# Minibinder variants against an Hsp90 ATPase activator homologue

The target is Activator of Hsp90 ATPase homologue 1/2-like C-terminal domain-containing protein.

Target sequence: MKAENNHFAKAEMLIRKPVSEVFQAFINPEITRKFWFTKGSGKLEQDTTTEWTWEMYGFSLTVTTHVLQENHKIVIEWGNPDETTLVEWIFSPLNENETFVSITNSGLKGDADKIIDQVRNSTEGFTLVLAGAKAYLEHNILLNLVLDRFPKGLA

Starting minibinder sequence: QEEDLNPWEMLFAMALLRGHREMVAAHMKKLGKTGEPTEAEREEVLRANFSPEEQDLIRKAALYEARQ

Structure prediction before any mutation:
Amino acid sequence: MKAENNHFAKAEMLIRKPVSEVFQAFINPEITRKFWFTKGSGKLEQDTTTEWTWEMYGFSLTVTTHVLQENHKIVIEWGNPDETTLVEWIFSPLNENETFVSITNSGLKGDADKIIDQVRNSTEGFTLVLAGAKAYLEHNILLNLVLDRFPKGLA
Amino acid sequence: QEEDLNPWEMLFAMALLRGHREMVAAHMKKLGKTGEPTEAEREEVLRANFSPEEQDLIRKAALYEARQ
Repeated sequence: MKAENNHFAKAEMLIRKPVSEVFQAFINPEITRKFWFTKGSGKLEQDTTTEWTWEMYGFSLTVTTHVLQENHKIVIEWGNPDETTLVEWIFSPLNENETFVSITNSGLKGDADKIIDQVRNSTEGFTLVLAGAKAYLEHNILLNLVLDRFPKGLA
Repeated sequence: QEEDLNPWEMLFAMALLRGHREMVAAHMKKLGKTGEPTEAEREEVLRANFSPEEQDLIRKAALYEARQ
């Protein structure tokens, strides 16, 4: 196979916590469920498959973890079996109490219009995830950003 | 032709589907109607409250849910 798709979505954020805490927030579903999915089948582990569920929507998806480098990198594969994409976290400690998190969703598939939709949707989605993580980890505040994207009672 | 949605698209589509159902329920309550909404009633609410792009996502989410 020759040509590769260079399109990707990226979201980045400074989280004012040690890299170990920020990393654990994304591998331990008891922490991740405070700002992203509502239920995870287990911790992310190298070369294993887990299930993430958004209970309020009755939606689940399977996640395969390909790379897990403690306090540094996570790479997962997610999506429908024939249409999977990659999500990569890079955790960069700026100092003892500050971590820069970069999330990249790559391997996007489909025609140009579908790729544009994916870039838009994944950039928005991972930005909400990072903002929720920041609020929770730094301030112990549950913002419910995913749920509130589509609030009840709009007229 | 139906195309698979990526996880973020599907999550948003499922959230939109829930919103549509809530609006249908509120519409039926406002009219004092009981019983299951008809397809025409669901479609009326859909067209009145959602963009064409959102309508497409809601229909895809409904199809995904039906396959479960």

Structures and outcomes here are computed, not measured, with each effect read from a comparison of predicted interfaces.

## Variant 1: Leu16Trp/Arg18Leu

With Leu16Trp/Arg18Leu present, the binder's predicted hold on the target stays about the same. In the binder's first helix, position 16 still rests on target Phe150 and position 18 on target Tyr57, while binder Glu22 loses touch with target Lys152. The larger ring finds no additional partner. The starting design remains the parent, the best design so far.

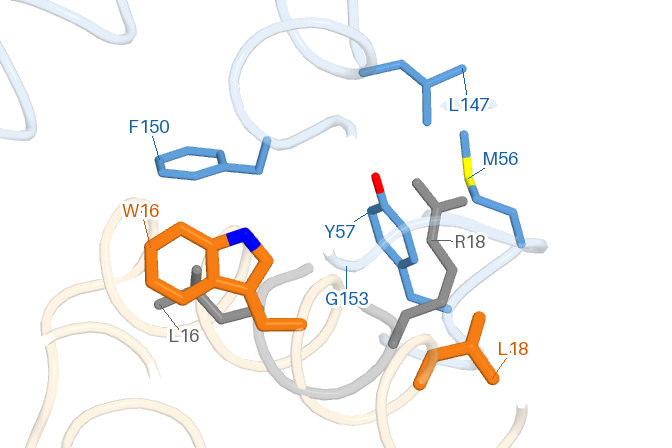
Leu16Trp/Arg18Leu near target Tyr57 and Phe150, with old side chains gray, new ones orange and target residues blue. Throughout, dashed lines are the polar contacts of just the one model drawn; the text goes by what most predictions agree on, which may be fewer bonds.

## Variant 2: Tyr64Trp

By the model's reckoning, the Tyr64Trp variant binds more strongly than the parent. Both rings at this third-helix position lie against target Phe59, and the broader indole may cover it better. Elsewhere, binder Trp8, Arg18 and Phe50 gain contacts with target Val146, Lys152 and Ala155, respectively. Trp64 is carried forward.

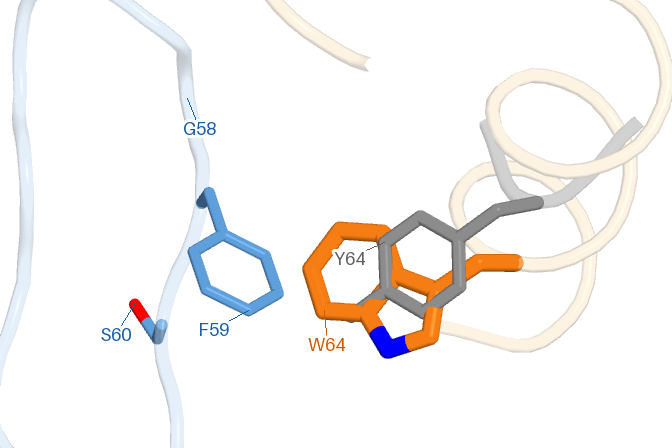
Tyr64Trp beside target Gly58, Phe59 and Ser60.

## Variant 3: Arg18Val

Arg18Val likely leaves modelled binding neither tighter nor looser than the parent's. Arginine hydrogen-bonds to the target's Met56 backbone and touches Met56, Tyr57 and the similarly charged Lys152. Valine keeps only the Lys152 contact. Relief of charge repulsion may offset the lost interactions. The replacement is not kept.

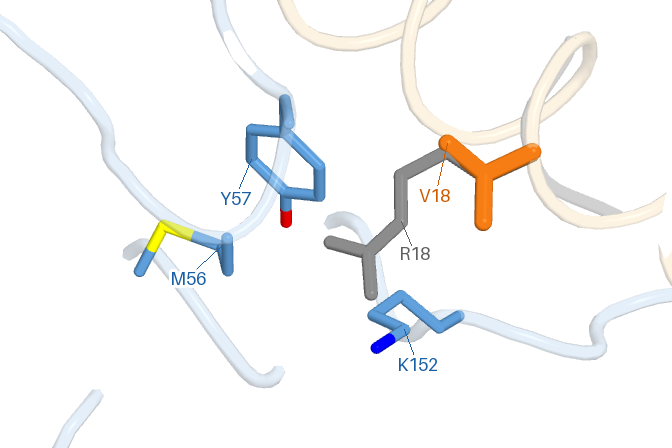
Arg18Val with target Met56, Tyr57 and Lys152.

## Variant 4: Pro7Phe/Asn49Tyr

Following Pro7Phe/Asn49Tyr, predicted affinity stays near the parent's. At the start of the first helix, Phe7 retains proline's contacts with target Leu61 and Trp78 and trades Gly79 for Trp54 and Phe59. In the second helix, Asn49 only grazes target Ala155, whereas Tyr49 makes a backbone hydrogen bond to target Lys152. Binder Trp8, Leu11 and Met14 lose some packing, perhaps cancelling the gains. The parent stands.

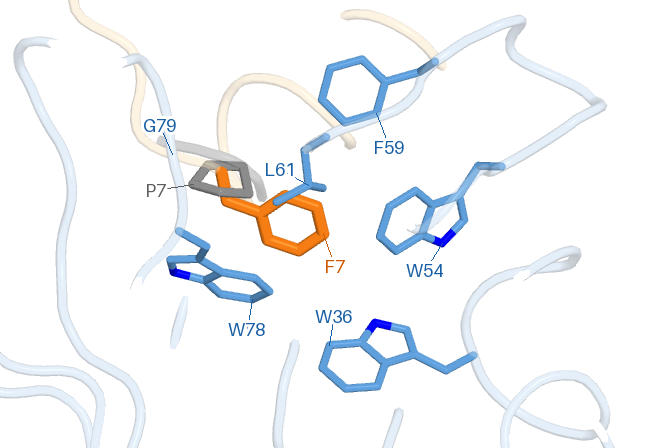
Pro7Phe among target Trp54, Phe59, Leu61 and Trp78.

## Variant 5: Trp8Asn

Carrying Trp8Asn, the binder is expected to be weaker than the parent. Trp8, in the first helix, occupies a target pocket formed by Trp36, Trp78, Asn121, Ser122, Gly125, Phe126, Val129 and Val146. Asparagine reaches only Trp78, Asn121 and Ser122. Its hydrogen bond to Ser122 apparently cannot repay the lost nonpolar packing, and Trp8 stays.

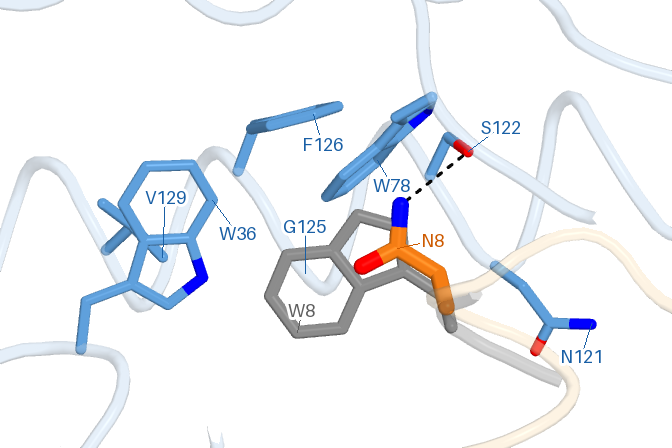
Trp8Asn with target Trp78, Asn121, Ser122 and Phe126.

## Variant 6: Trp8Tyr/Ala15Ser

With Trp8Tyr/Ala15Ser in place, the modelled grip loosens. Tyr8 keeps much of the pocket and hydrogen-bonds to target Trp36, but misses Val129 and Val146. Further along the helix, Ser15 meets target Tyr57 and Phe150 as alanine does, though it brings a hydroxyl between aromatic neighbours. Either replacement could be responsible, and neither is kept.

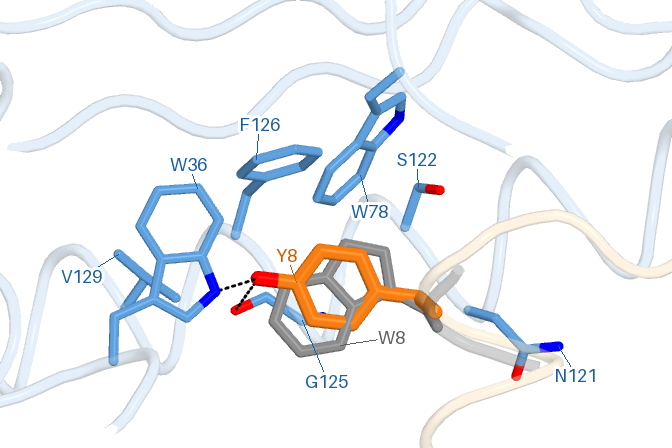
Trp8Tyr with target Trp36, Trp78, Phe126 and Val129.

## Variant 7: Glu3Asp/Trp8His

The model rates Glu3Asp/Trp8His a weaker binder than the parent. In the N-terminal loop, Asp3 loses glutamate's faint contact with target Lys114. His8, smaller and more polar than tryptophan, gives up target Trp36, Val129 and Val146. An underfilled pocket is the likelier cause, although the pair is not separated. Both are dropped.

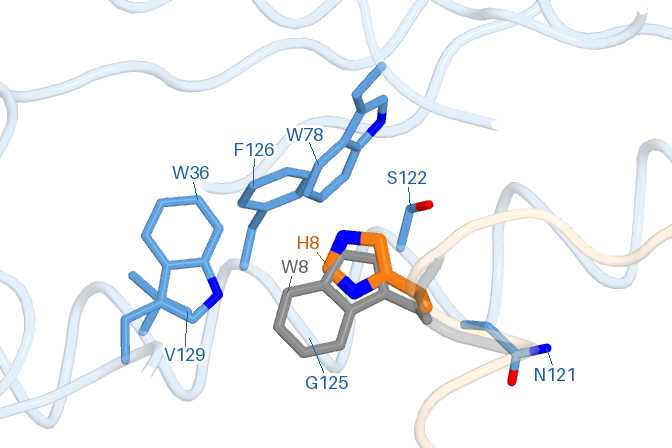
Trp8His among target Trp36, Trp78, Gly125 and Phe126.

## Variant 8: Glu3Ile

Glu3Ile is predicted to make the binder far tighter than the parent. Glutamate brushes target Lys114, and isoleucine only skims target Asn80 and Glu83, so direct packing explains little. Binder Leu5 gains a backbone hydrogen bond to Asn80, which suggests that the loop settles differently, although this also brings binder Glu2 near the like-charged Glu83. Ile3 is carried forward.

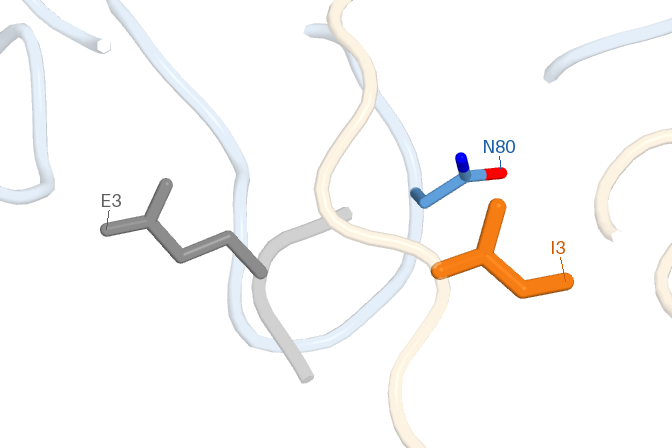
Glu3Ile near target Asn80, with the old binder laid onto the new pose.

## Variant 9: Pro7Leu/Leu11Val

Computed affinity falls sharply from the parent's after Pro7Leu/Leu11Val. Leu7 keeps target Leu61 and Trp78 but loses Gly79. Binder Leu11 spans target Trp54, Tyr57, Phe59 and Phe150, whereas the shorter valine reaches only Trp54 and Phe59. Lost aromatic packing may contribute, as may removing a proline suited to the start of a helix. Neither replacement is retained.

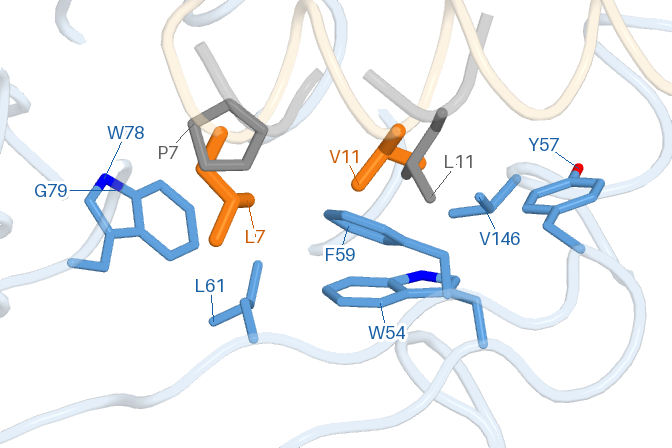
Pro7Leu/Leu11Val with target Trp54, Tyr57, Phe59, Leu61 and Trp78.

## Variant 10: Trp8Ala

Bearing Trp8Ala, the binder is expected to be much weaker than the parent. Of the target pocket, alanine touches only Asn121, presumably leaving the hydrophobic interior unfilled. A new hydrogen bond from binder Arg18 to the backbone of target Phe150 does not compensate. The parent is unchanged.

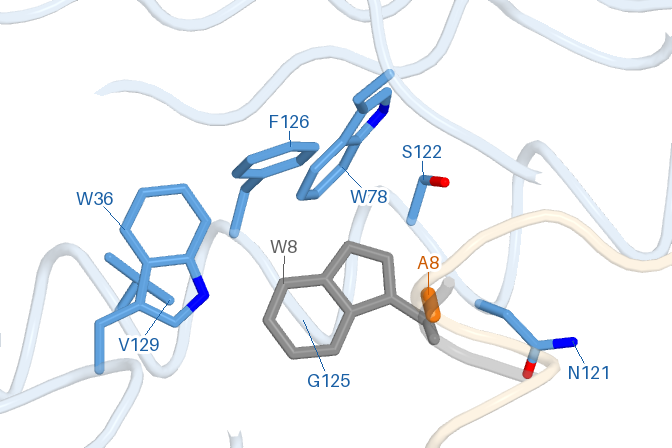
Trp8Ala with target Trp36, Trp78, Asn121 and Phe126.

## Variant 11: Trp8Leu

Once Trp8Leu is present, the predicted hold loosens greatly. Leucine contacts target Trp78, Ser122, Gly125 and Phe126 but loses Trp36, Asn121, Val129 and Val146. Hydrophobic character alone seems insufficient without the reach and flat face of the indole. Trp8 is retained.

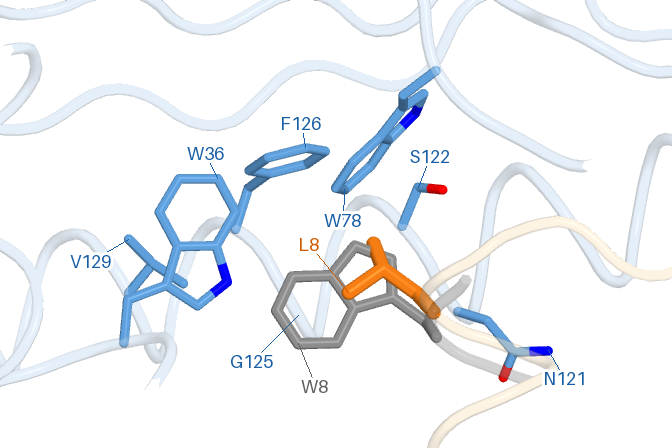
Trp8Leu among target Trp78, Ser122, Gly125 and Phe126.

## Variant 12: Phe12Leu/Lys60Gly

By the model's estimate, Phe12Leu/Lys60Gly binds far more weakly than the parent. Position 12, in the first helix, keeps its contact with target Phe150, and position 60 has no steady target partner before or after. The contacts do not explain the drop. Glycine might destabilize the binder's third helix, or leucine might cover Phe150 less well. Both are set aside.

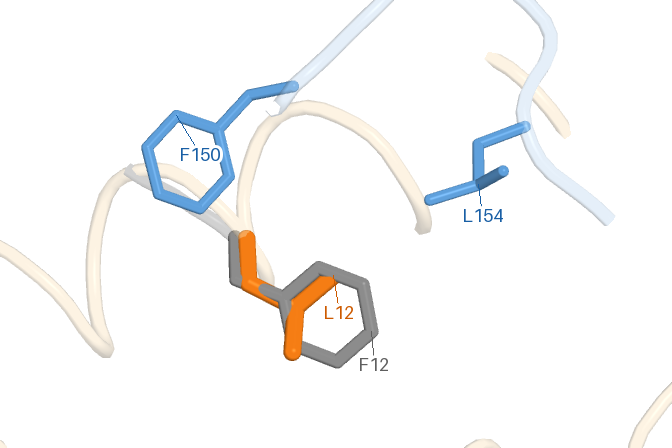
Phe12Leu beside target Phe150 and Leu154.

## Variant 13: Leu11Trp/Arg18Leu

Leu11Trp/Arg18Leu makes for a far looser binder than the parent in the prediction. Trp11 keeps leucine's partners and adds target Trp36 and Val146, which also line the pocket for binder Trp8, so crowding is possible. Leu18 loses target Lys152 and the hydrogen bond to the Met56 backbone, and binder Asn6 loses its bond to target Ser122. Extra contacts need not mean a better fit, and the pair is dropped.

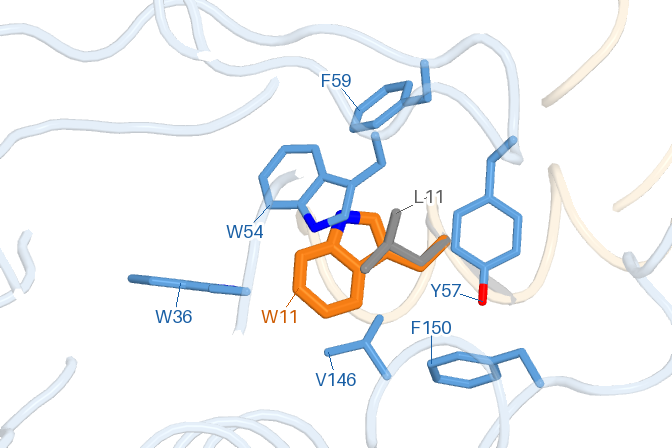
Leu11Trp among target Trp36, Trp54, Tyr57, Phe59, Val146 and Phe150.

## Variant 14: Glu2Lys/Glu54Lys

Following Glu2Lys/Glu54Lys, predicted affinity rises above the parent's. In the N-terminal loop, Lys2 turns a like-charge encounter with target Glu83 into a salt bridge. In the third helix, binder Glu54 has no steady partner, whereas Lys54 touches target Ala155 and hydrogen-bonds to its backbone. Either charge reversal could supply the gain, and both are carried forward.

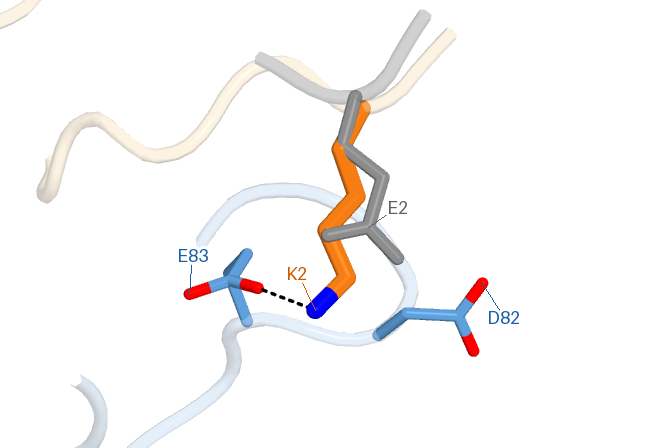
Glu2Lys near target Asp82 and Glu83.

## Variant 15: Leu5Tyr/Asn6Tyr

Carrying Leu5Tyr/Asn6Tyr, the binder is modelled as weaker than the parent. In the loop before the first helix, Tyr5 leans on target Phe59 and Asn80 but lacks the backbone hydrogen bond to Asn80. Tyr6 keeps a bond to target Asn121, trades the one to Ser122 for the Asp117 backbone, and lies along Lys114 and Gln118. Binder Lys2, Trp8 and Glu9 lose contacts, suggesting that the rings disturb their neighbours. Neither is kept.

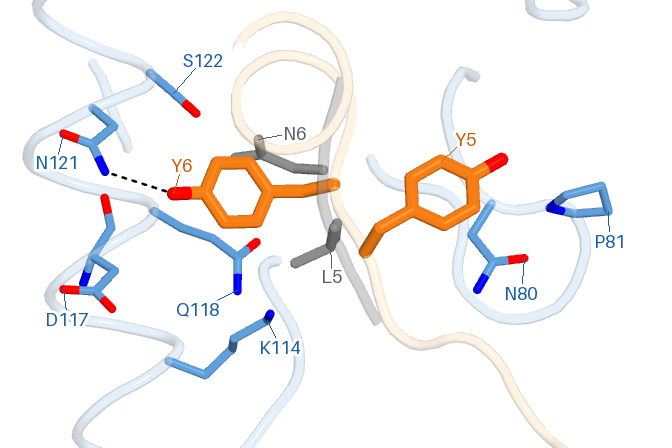
Leu5Tyr/Asn6Tyr with target Asn80, Lys114, Asp117, Gln118 and Asn121.

## Variant 16: Trp8Thr/Glu22Tyr

With Trp8Thr/Glu22Tyr, the computed hold on the target slackens. Thr8 touches only target Asn121 and Phe150, vacating most of the pocket. Later in the same helix, Tyr22 loses glutamate's marginal contacts with target Lys152 and Gly153. The result fits the other Trp8 replacements, though Tyr22 may share in it. The parent stands.

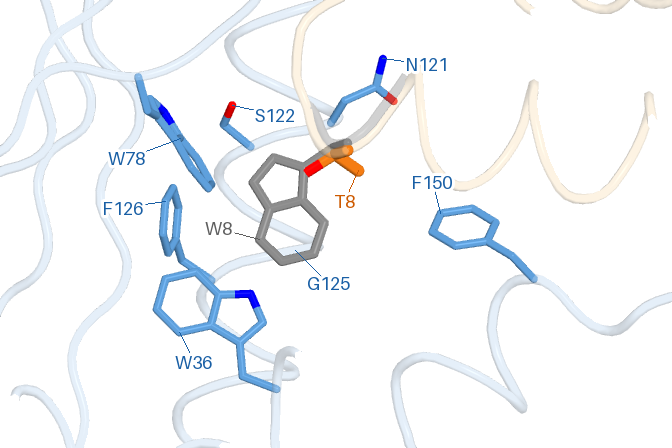
Trp8Thr with target Trp36, Trp78, Asn121 and Phe150.

## Variant 17: Met10Val/Leu11Met

The model judges Met10Val/Leu11Met a far weaker binder than the parent. Val10 still meets target Phe59, and Met11 keeps all of leucine's aromatic partners, so their own contacts do not explain it. Binder Trp8 loses target Val146 and Phe150, and binder Asn6 its hydrogen bond to target Asn121. The altered side-chain shapes may shift how the helix sits. Both replacements are discarded.

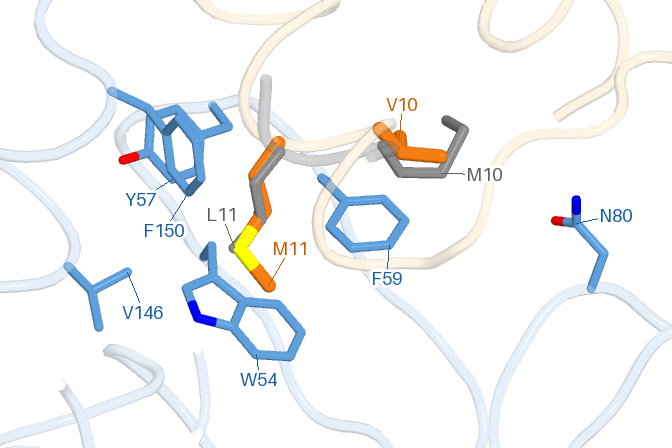
Met10Val/Leu11Met with target Trp54, Tyr57, Phe59 and Phe150.

## Variant 18: Phe12Arg/Arg18Met

Phe12Arg/Arg18Met is expected to give a tighter binder than the parent. Arg12 keeps target Phe150 and exchanges Leu154 for Ala155, hydrogen-bonding to its backbone. Met18 gives up the bond to target Met56 but nestles against Met56, Tyr57 and Lys152 without bringing a positive charge. Binder Ala15 gains a backbone-to-backbone hydrogen bond with target Gly153. Closer engagement of the target's C-terminal loop may outweigh some packing lost by binder Trp8. Neither replacement is isolated, and both are kept.

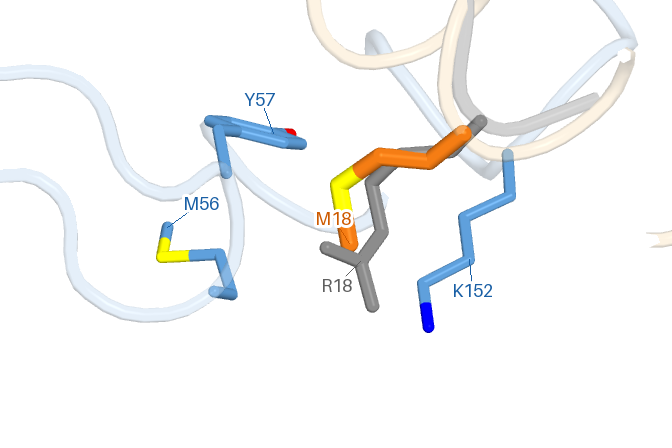
Arg18Met with target Met56, Tyr57 and Lys152.

## Glu2Lys/Glu3Ile/Phe12Arg/Arg18Met/Glu54Lys/Tyr64Trp

The best design overall combines these replacements. It is predicted to bind far more strongly than the start, and its interface is modelled with confidence.

Final sequence: QKIDLNPWEMLRAMALLMGHREMVAAHMKKLGKTGEPTEAEREEVLRANFSPEKQDLIRKAALWEARQ

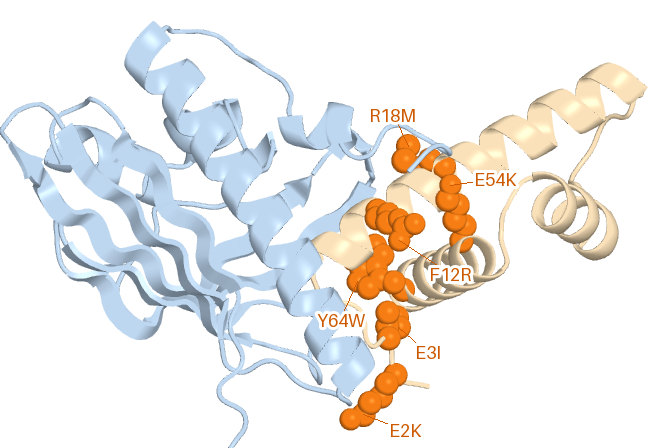
The whole final complex, with the target pale blue, the binder pale orange and side chains that differ from the start as orange spheres.

## What the predictions favor

The binder's first helix carries the interface. The predictions favor tryptophan at position 8, filling the pocket lined by target Trp36, Trp78, Phe126 and Val129. Every variant with something smaller there fares worse, whether polar, aliphatic or aromatic. They also favor leucine at 11, against target Trp54, Tyr57, Phe59 and Phe150. Variants with valine, methionine or tryptophan there fall far behind, though each includes another replacement. Binder Pro7, Met10, Met14 and Ala15 complete this nonpolar face, and tryptophan is preferred to tyrosine at 64, beside target Phe59.

At the edges, the predictions favor isoleucine over glutamate at binder position 3, lysines at 2 and 54 as a pair, and Arg12 together with Met18. These suit the target's acidic Asp82 and Glu83 loop and the available backbone of its C-terminal tail, although the final model shows binder Lys2 resting on Asp82 without the Glu83 salt bridge.

The changes to avoid are shrinking Trp8 and, on the evidence of paired replacements, reshaping positions 10 and 11, placing bulky rings at 5 and 6, or combining Leu12 with a third-helix glycine.